Designing a minibinder against a DUF86 domain-containing protein

Our target is a DUF86 domain-containing protein from Micrococcales.

Target sequence: MDAARGVVSVCDALADMVGSDFDIFAADQRTQWAVEMGLIRIGEGINRIPADVLLRFPDQPWRKMVAMRNFAAHQYDDLDPRRVWTTLTRDVPALRSYLVEVVIPGLS

Starting binder: SKKAKEQKIIEDVAFDVANELYKLGLRPKKEPKATAKVIVDIMKKNGADLEKLGDKVIETLLDASLMSPEKEKKVVKKLQKAFLKEAKKQ

Computed backbone of the complex, before any changes:
Amino acid sequence: MDAARGVVSVCDALADMVGSDFDIFAADQRTQWAVEMGLIRIGEGINRIPADVLLRFPDQPWRKMVAMRNFAAHQYDDLDPRRVWTTLTRDVPALRSYLVEVVIPGLS
Amino acid sequence: SKKAKEQKIIEDVAFDVANELYKLGLRPKKEPKATAKVIVDIMKKNGADLEKLGDKVIETLLDASLMSPEKEKKVVKKLQKAFLKEAKKQ
């Protein structure tokens, strides 16, 4: 429960940081570094959720999100702003919605 | 379905590889030969057909990398070459 709520908090912080304009995001190195750390924190939070719990909620790509953290942590020089922005504007909101609407209620 | 089962195998293997690379500190771009060895070893452990599924496993792994499409393609090609060499060693 606490790990899942922690991930929601990171998702909310990332939504506040990322704007709606890619060109602004691509020129903003400080925001890019901050959101990359946010992706790492999402992967860490997912890793704190027991595997048997994650198996009950299969409609998110949990393992892919952990793999993204693996690459962000070790190969940050190769991260593409467009790929990061797409992850932040599509995948992170989908993850947040699933955590709030399905996973957290399912744990109560 | 047969396609859904095959896709699950590809993803399970690819993300097992991603986890192992992370534990070992291996970076596909900088250590393609060592990365290829991990891919072959994990595919064999899972009974995955190296010739049939190797390219898809590599593509699925690097899709998580968040690299530019151009850089991702270059790394995929390097891994595919190293993978073929490693698979031939049997």

None of these binders has been made or tested, so every structure and binding effect is a prediction.

We begin with F15Y and L66A, and the binder's predicted grip loosens. Binder L66, in a loop, nestles against target M68, L79 and R83. Alanine keeps the backbone hydrogen bond to target D80 but loses that packing, while Y15 loses a backbone hydrogen bond to target R63. Either loss could matter.

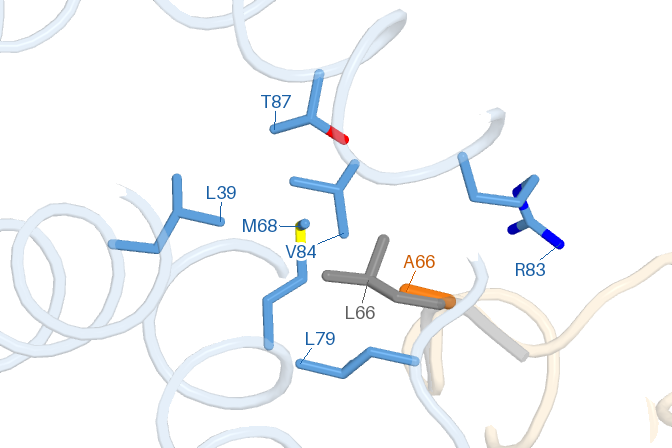
L66A near target M68, L79 and R83, with the old side chain gray, the new one orange and target residues blue. The close-ups each come from a single predicted structure, whose polar contacts are dashed; the text goes by what most predictions agree on, which may be fewer bonds.

Next come P28N and S65E, likely a large setback. Both original residues touch target F71, and the variant cannot be placed reliably on the target. Perhaps an amide and a charge make poor neighbors for that aromatic ring.

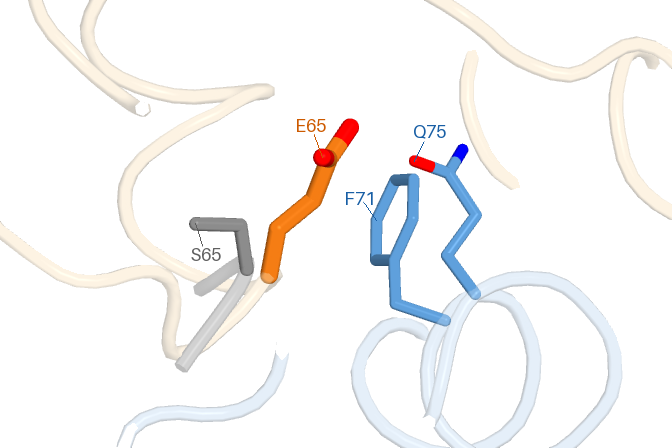
S65E beside target F71 and Q75.

Now F15Y is paired with K29S, which seems to help predicted binding, so both mutations carry forward. Tyrosine, in the first helix, still lies against target R63, K64 and A67. In the loop, S29 replaces a salt bridge to target D78 with a hydrogen bond. We cannot divide the credit, but L66A now looks the likelier culprit in the first trial.

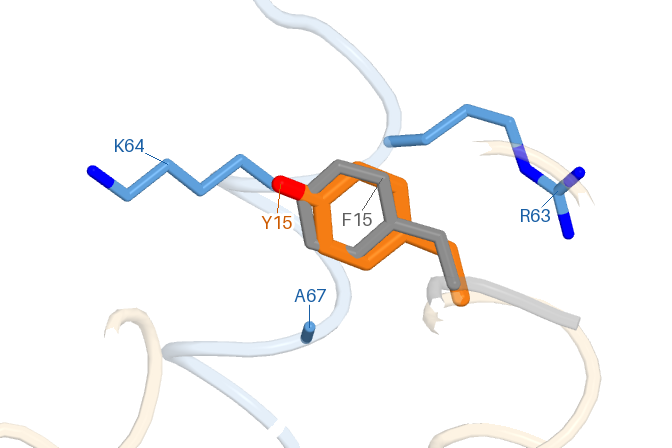
F15Y beside target R63, K64 and A67.

For P28A with L66V, the model expects binding to fall sharply. A28 gains a backbone hydrogen bond to target Q75 but leaves F71, and V66 touches target V84 instead of L79. Valine is hydrophobic like leucine, so reach and shape may matter here too.

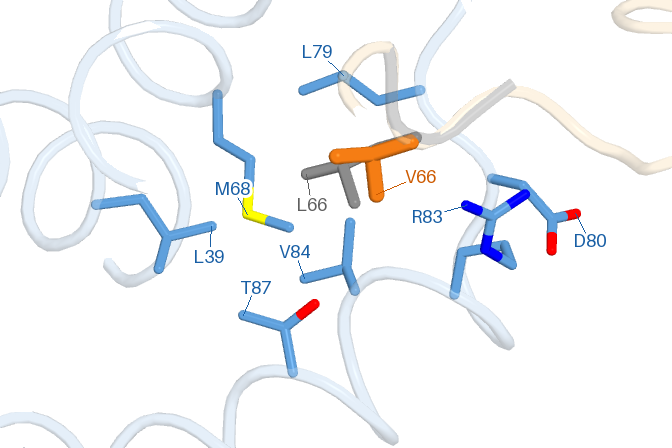
L66V among target M68, L79, R83 and V84.

The variant with D12R and L61A leaves predicted affinity about level, and we keep neither. Binder position 12 loses its salt bridge to target R63, and the shortened side chain at 61 only grazes target F71. New contacts from binder A18 and Y22 may compensate.

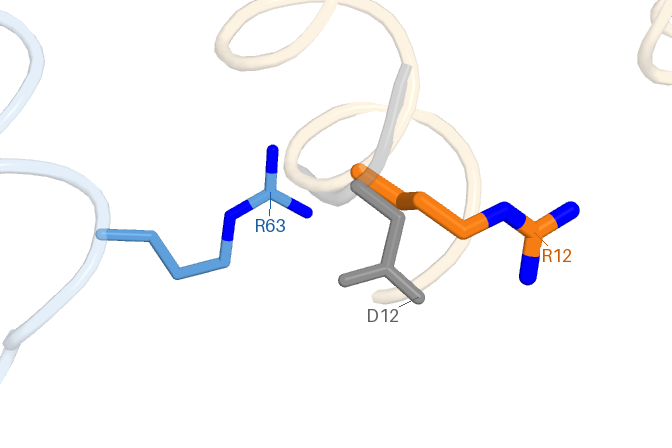
D12R beside target R63.

With D16N, D63N and K71G, the modelled grip loosens greatly. Each mutation removes a charge, erasing salt bridges from binder D16 to target R63, from binder D63 to target K64 and R83, and from binder K71 to target D78. The asparagines still make hydrogen bonds, but these probably cannot replace so much charge pairing.

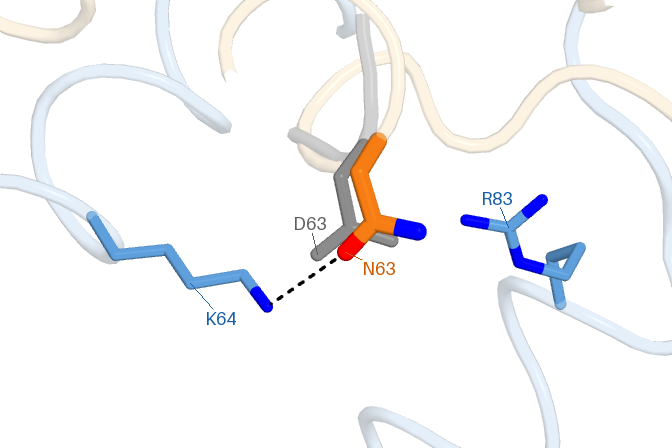
D63N beside target K64 and R83.

A18S with P28V is likely an improvement, and gives us the best design so far. Serine adds a small hydroxyl to the first helix, making a further hydrogen bond to target N70. Valine keeps the loop against target F71 and also engages Q75, through packing and a backbone hydrogen bond. Both add contacts while preserving their old ones, so either could contribute.

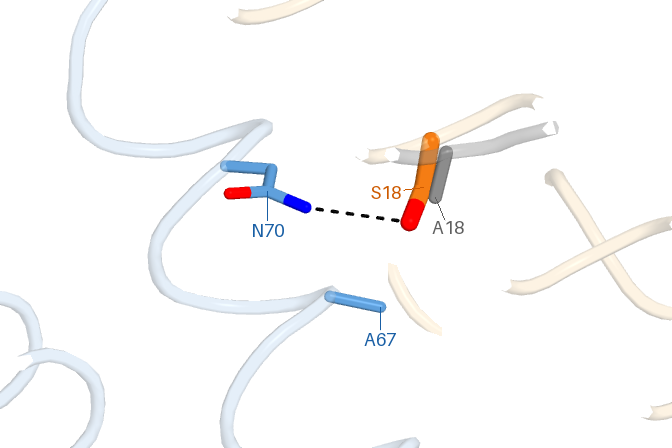
A18S beside target A67 and N70.

Combining R27A, L62Q and M67R seems to hurt predicted binding badly. R67 gains a salt bridge to target D78, and A27 still touches target Q75. However, Q62 gives up leucine's contact with target F71, and binder E72 loses its salt bridge to target R83. The losses apparently outweigh the gains.

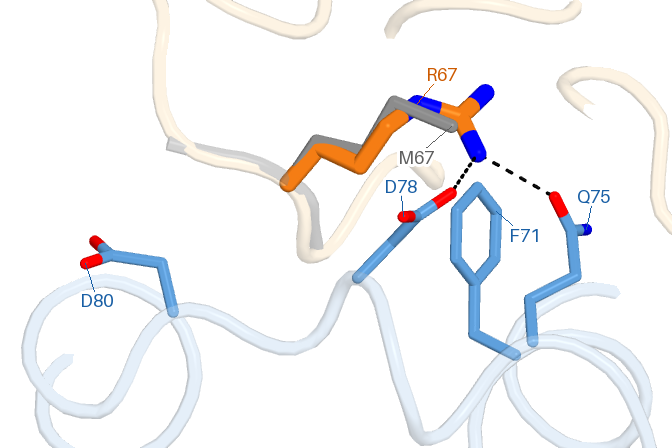
M67R near target F71, Q75, D78 and D80.

For K5R with N46Q, the model expects binding to hold, and neither is kept. These positions, in the binder's first and second helices, make no lasting target contact before or after, which fits the result.

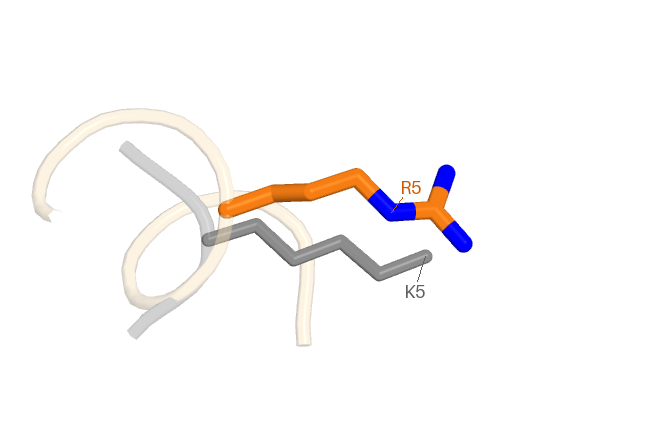
K5R, with no target residue close enough to draw.

The V28P, D63S and A64V variant comes out about even in predicted affinity and is set aside. Proline gives up the contacts with target Q75, and S63 loses the salt bridge to target K64. V64, in the third helix, adds packing against that same lysine, possibly balancing the losses.

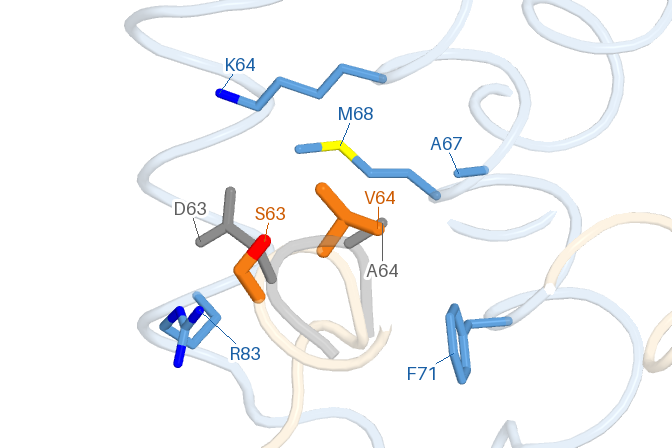
A64V and D63S near target K64, A67, M68, F71 and R83.

With S18H and R27H, the computed grip loosens considerably. The bulky H18 reaches target F71 but loses serine's hydrogen bonds to N70, and binder N19 lets go of that asparagine too. H27 gains a hydrogen bond to target D77, apparently too little to offset the disruption.

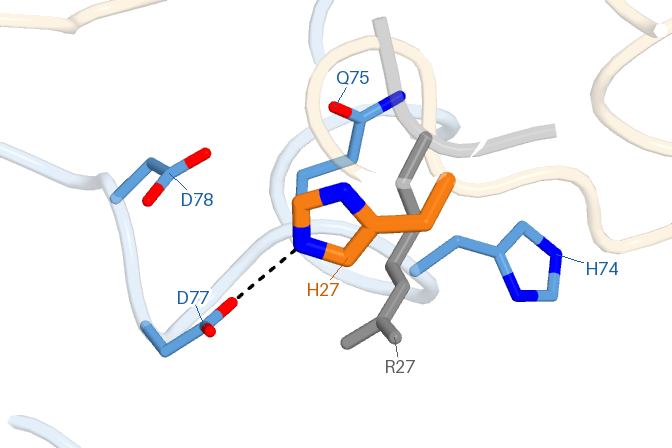
R27H near target H74, Q75, D77 and D78.

A64H with S65Y is likely a major setback. Binder A64 fits against target A67, M68 and F71, whereas histidine loses the latter two. Y65 still touches target F71, but binder L61 no longer does. Two neighboring rings may be more than this snug patch can accommodate.

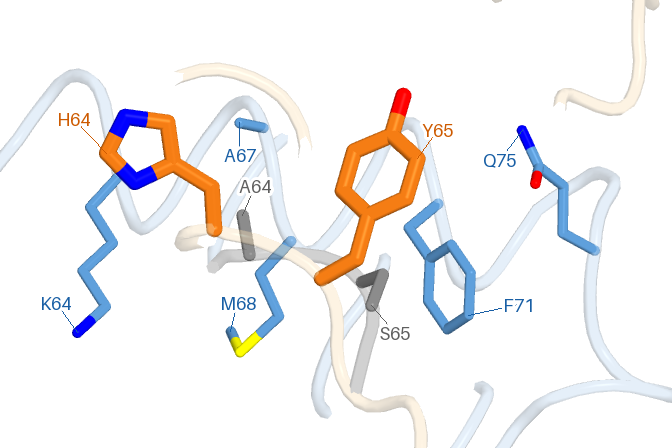
A64H and S65Y near target A67, M68 and F71.

Together, D63E, L66V and S68W seem to hurt predicted binding. E63 keeps its charge yet loses both the salt bridge to target K64 and the backbone hydrogen bond to R83, suggesting that geometry matters as well. V66 retains leucine's partners this time, and W68 adds hydrogen bonds to the target backbone, but the combination still falls short.

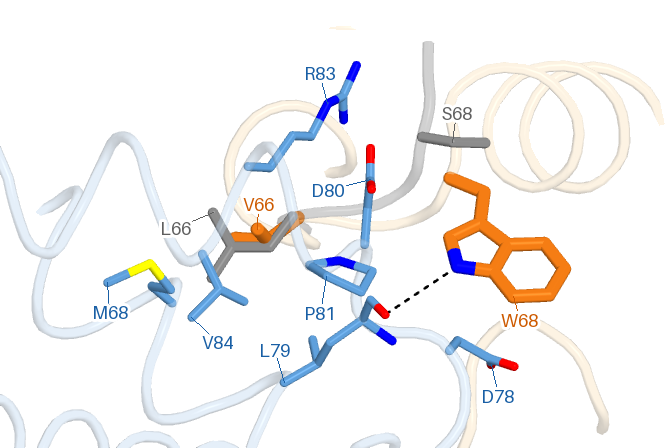
L66V and S68W near target M68, D78, L79, D80 and R83.

For K5R, E31D and V57T, the model expects binding to rise, and all three join the best design so far. None has a lasting target contact before or after, so direct contacts do not explain the gain. Elsewhere, binder Y15 regains target K64 and A67, and binder D16 recovers its salt bridge to target R63, though other contacts fade. The effect may be indirect.

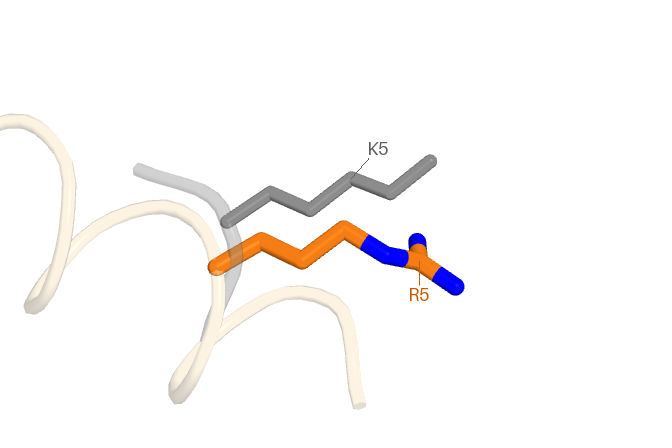
K5R, with no target residue within drawing distance.

The S18D and R27A variant shows a large loss of predicted affinity. D18 trades the hydrogen bond to target N70 for a salt bridge to R69, while binder Y15 slips away from target K64 and A67. A27 still touches target Q75. The new charge may pull the first helix out of position, although losing the arginine could also matter.

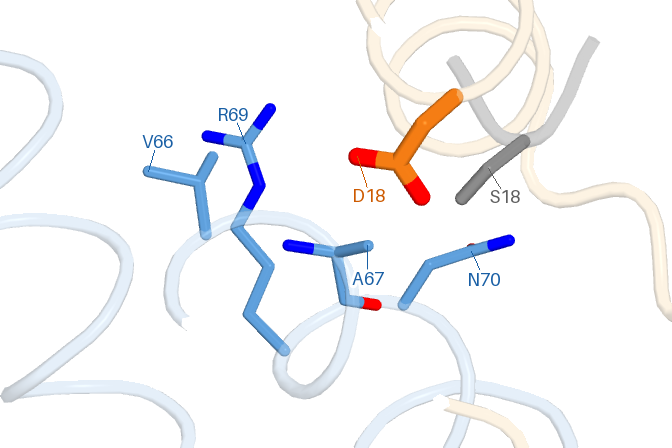
S18D near target A67, R69 and N70.

With S65T and L66A, the predicted grip loosens markedly. Threonine stays against target F71, but alanine again loses the packing with target M68, L79 and R83 while retaining the backbone bond to D80. That repetition suggests the leucine side chain itself is valuable.

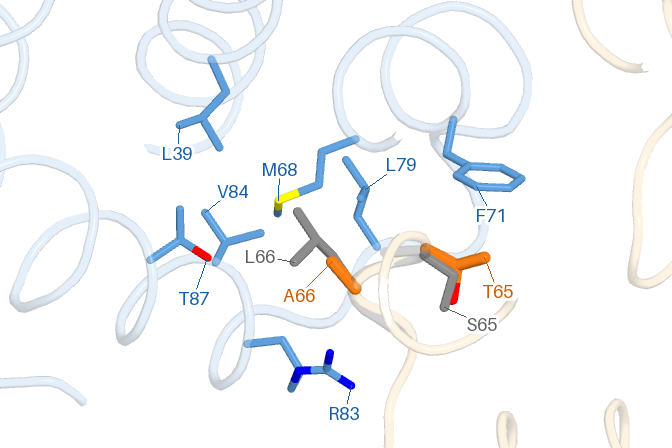
L66A and S65T near target M68, F71, L79 and R83.

The combination of S18N, Y22F and L26Y is likely a severe setback. The original residues make hydrogen bonds to target N70, R69 and Q75 respectively, the last through the backbone. Phenylalanine lacks tyrosine's hydroxyl, and the other mutations add bulk. No reliable bound arrangement emerges, so we cannot tell which matters most.

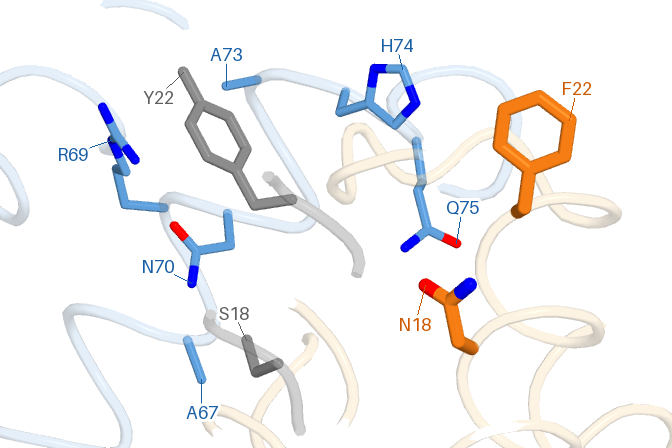
Y22F and S18N, laid onto the earlier design's pose, near target R69, N70, H74 and Q75.

Our best design overall carries K5R, F15Y, A18S, P28V, K29S, E31D and V57T. It is predicted to bind far better than the starting binder, with a confidently modelled interface.

Final sequence: SKKAREQKIIEDVAYDVSNELYKLGLRVSKDPKATAKVIVDIMKKNGADLEKLGDKTIETLLDASLMSPEKEKKVVKKLQKAFLKEAKKQ

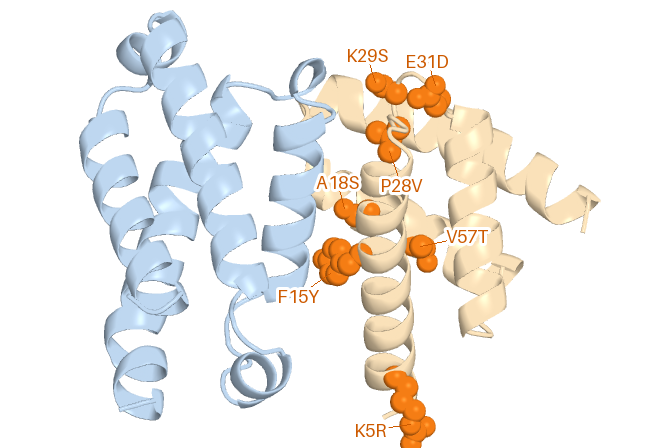
The final complex, with the target pale blue, the binder pale orange and side chains that differ from the start as orange spheres.

So what does this target want? The predictions favor close packing around target F71, supplied by binder V28, L61 and the small A64 and S65. Next door, they favor leucine at binder position 66, reaching target M68, L79 and R83. Along the first helix, they favor an aromatic ring at 15, a small hydroxyl at 18 for target N70, and tyrosine at 22 against target R69, N70 and H74.

Around this center, they favor complementary polar groups. Binder D12 and D16 face target R63, binder D63 and E72 pair with target K64 and R83 respectively, and binder S29 and K71 meet target D78.

The predictions argue against shortening binder L66, enlarging S18 or S65, replacing R27, or removing several salt bridges at once. Because mutations always come in groups here, each warning is an inference. Still, a new salt bridge or hydrogen bond often fails to rescue a variant that disturbs the existing fit.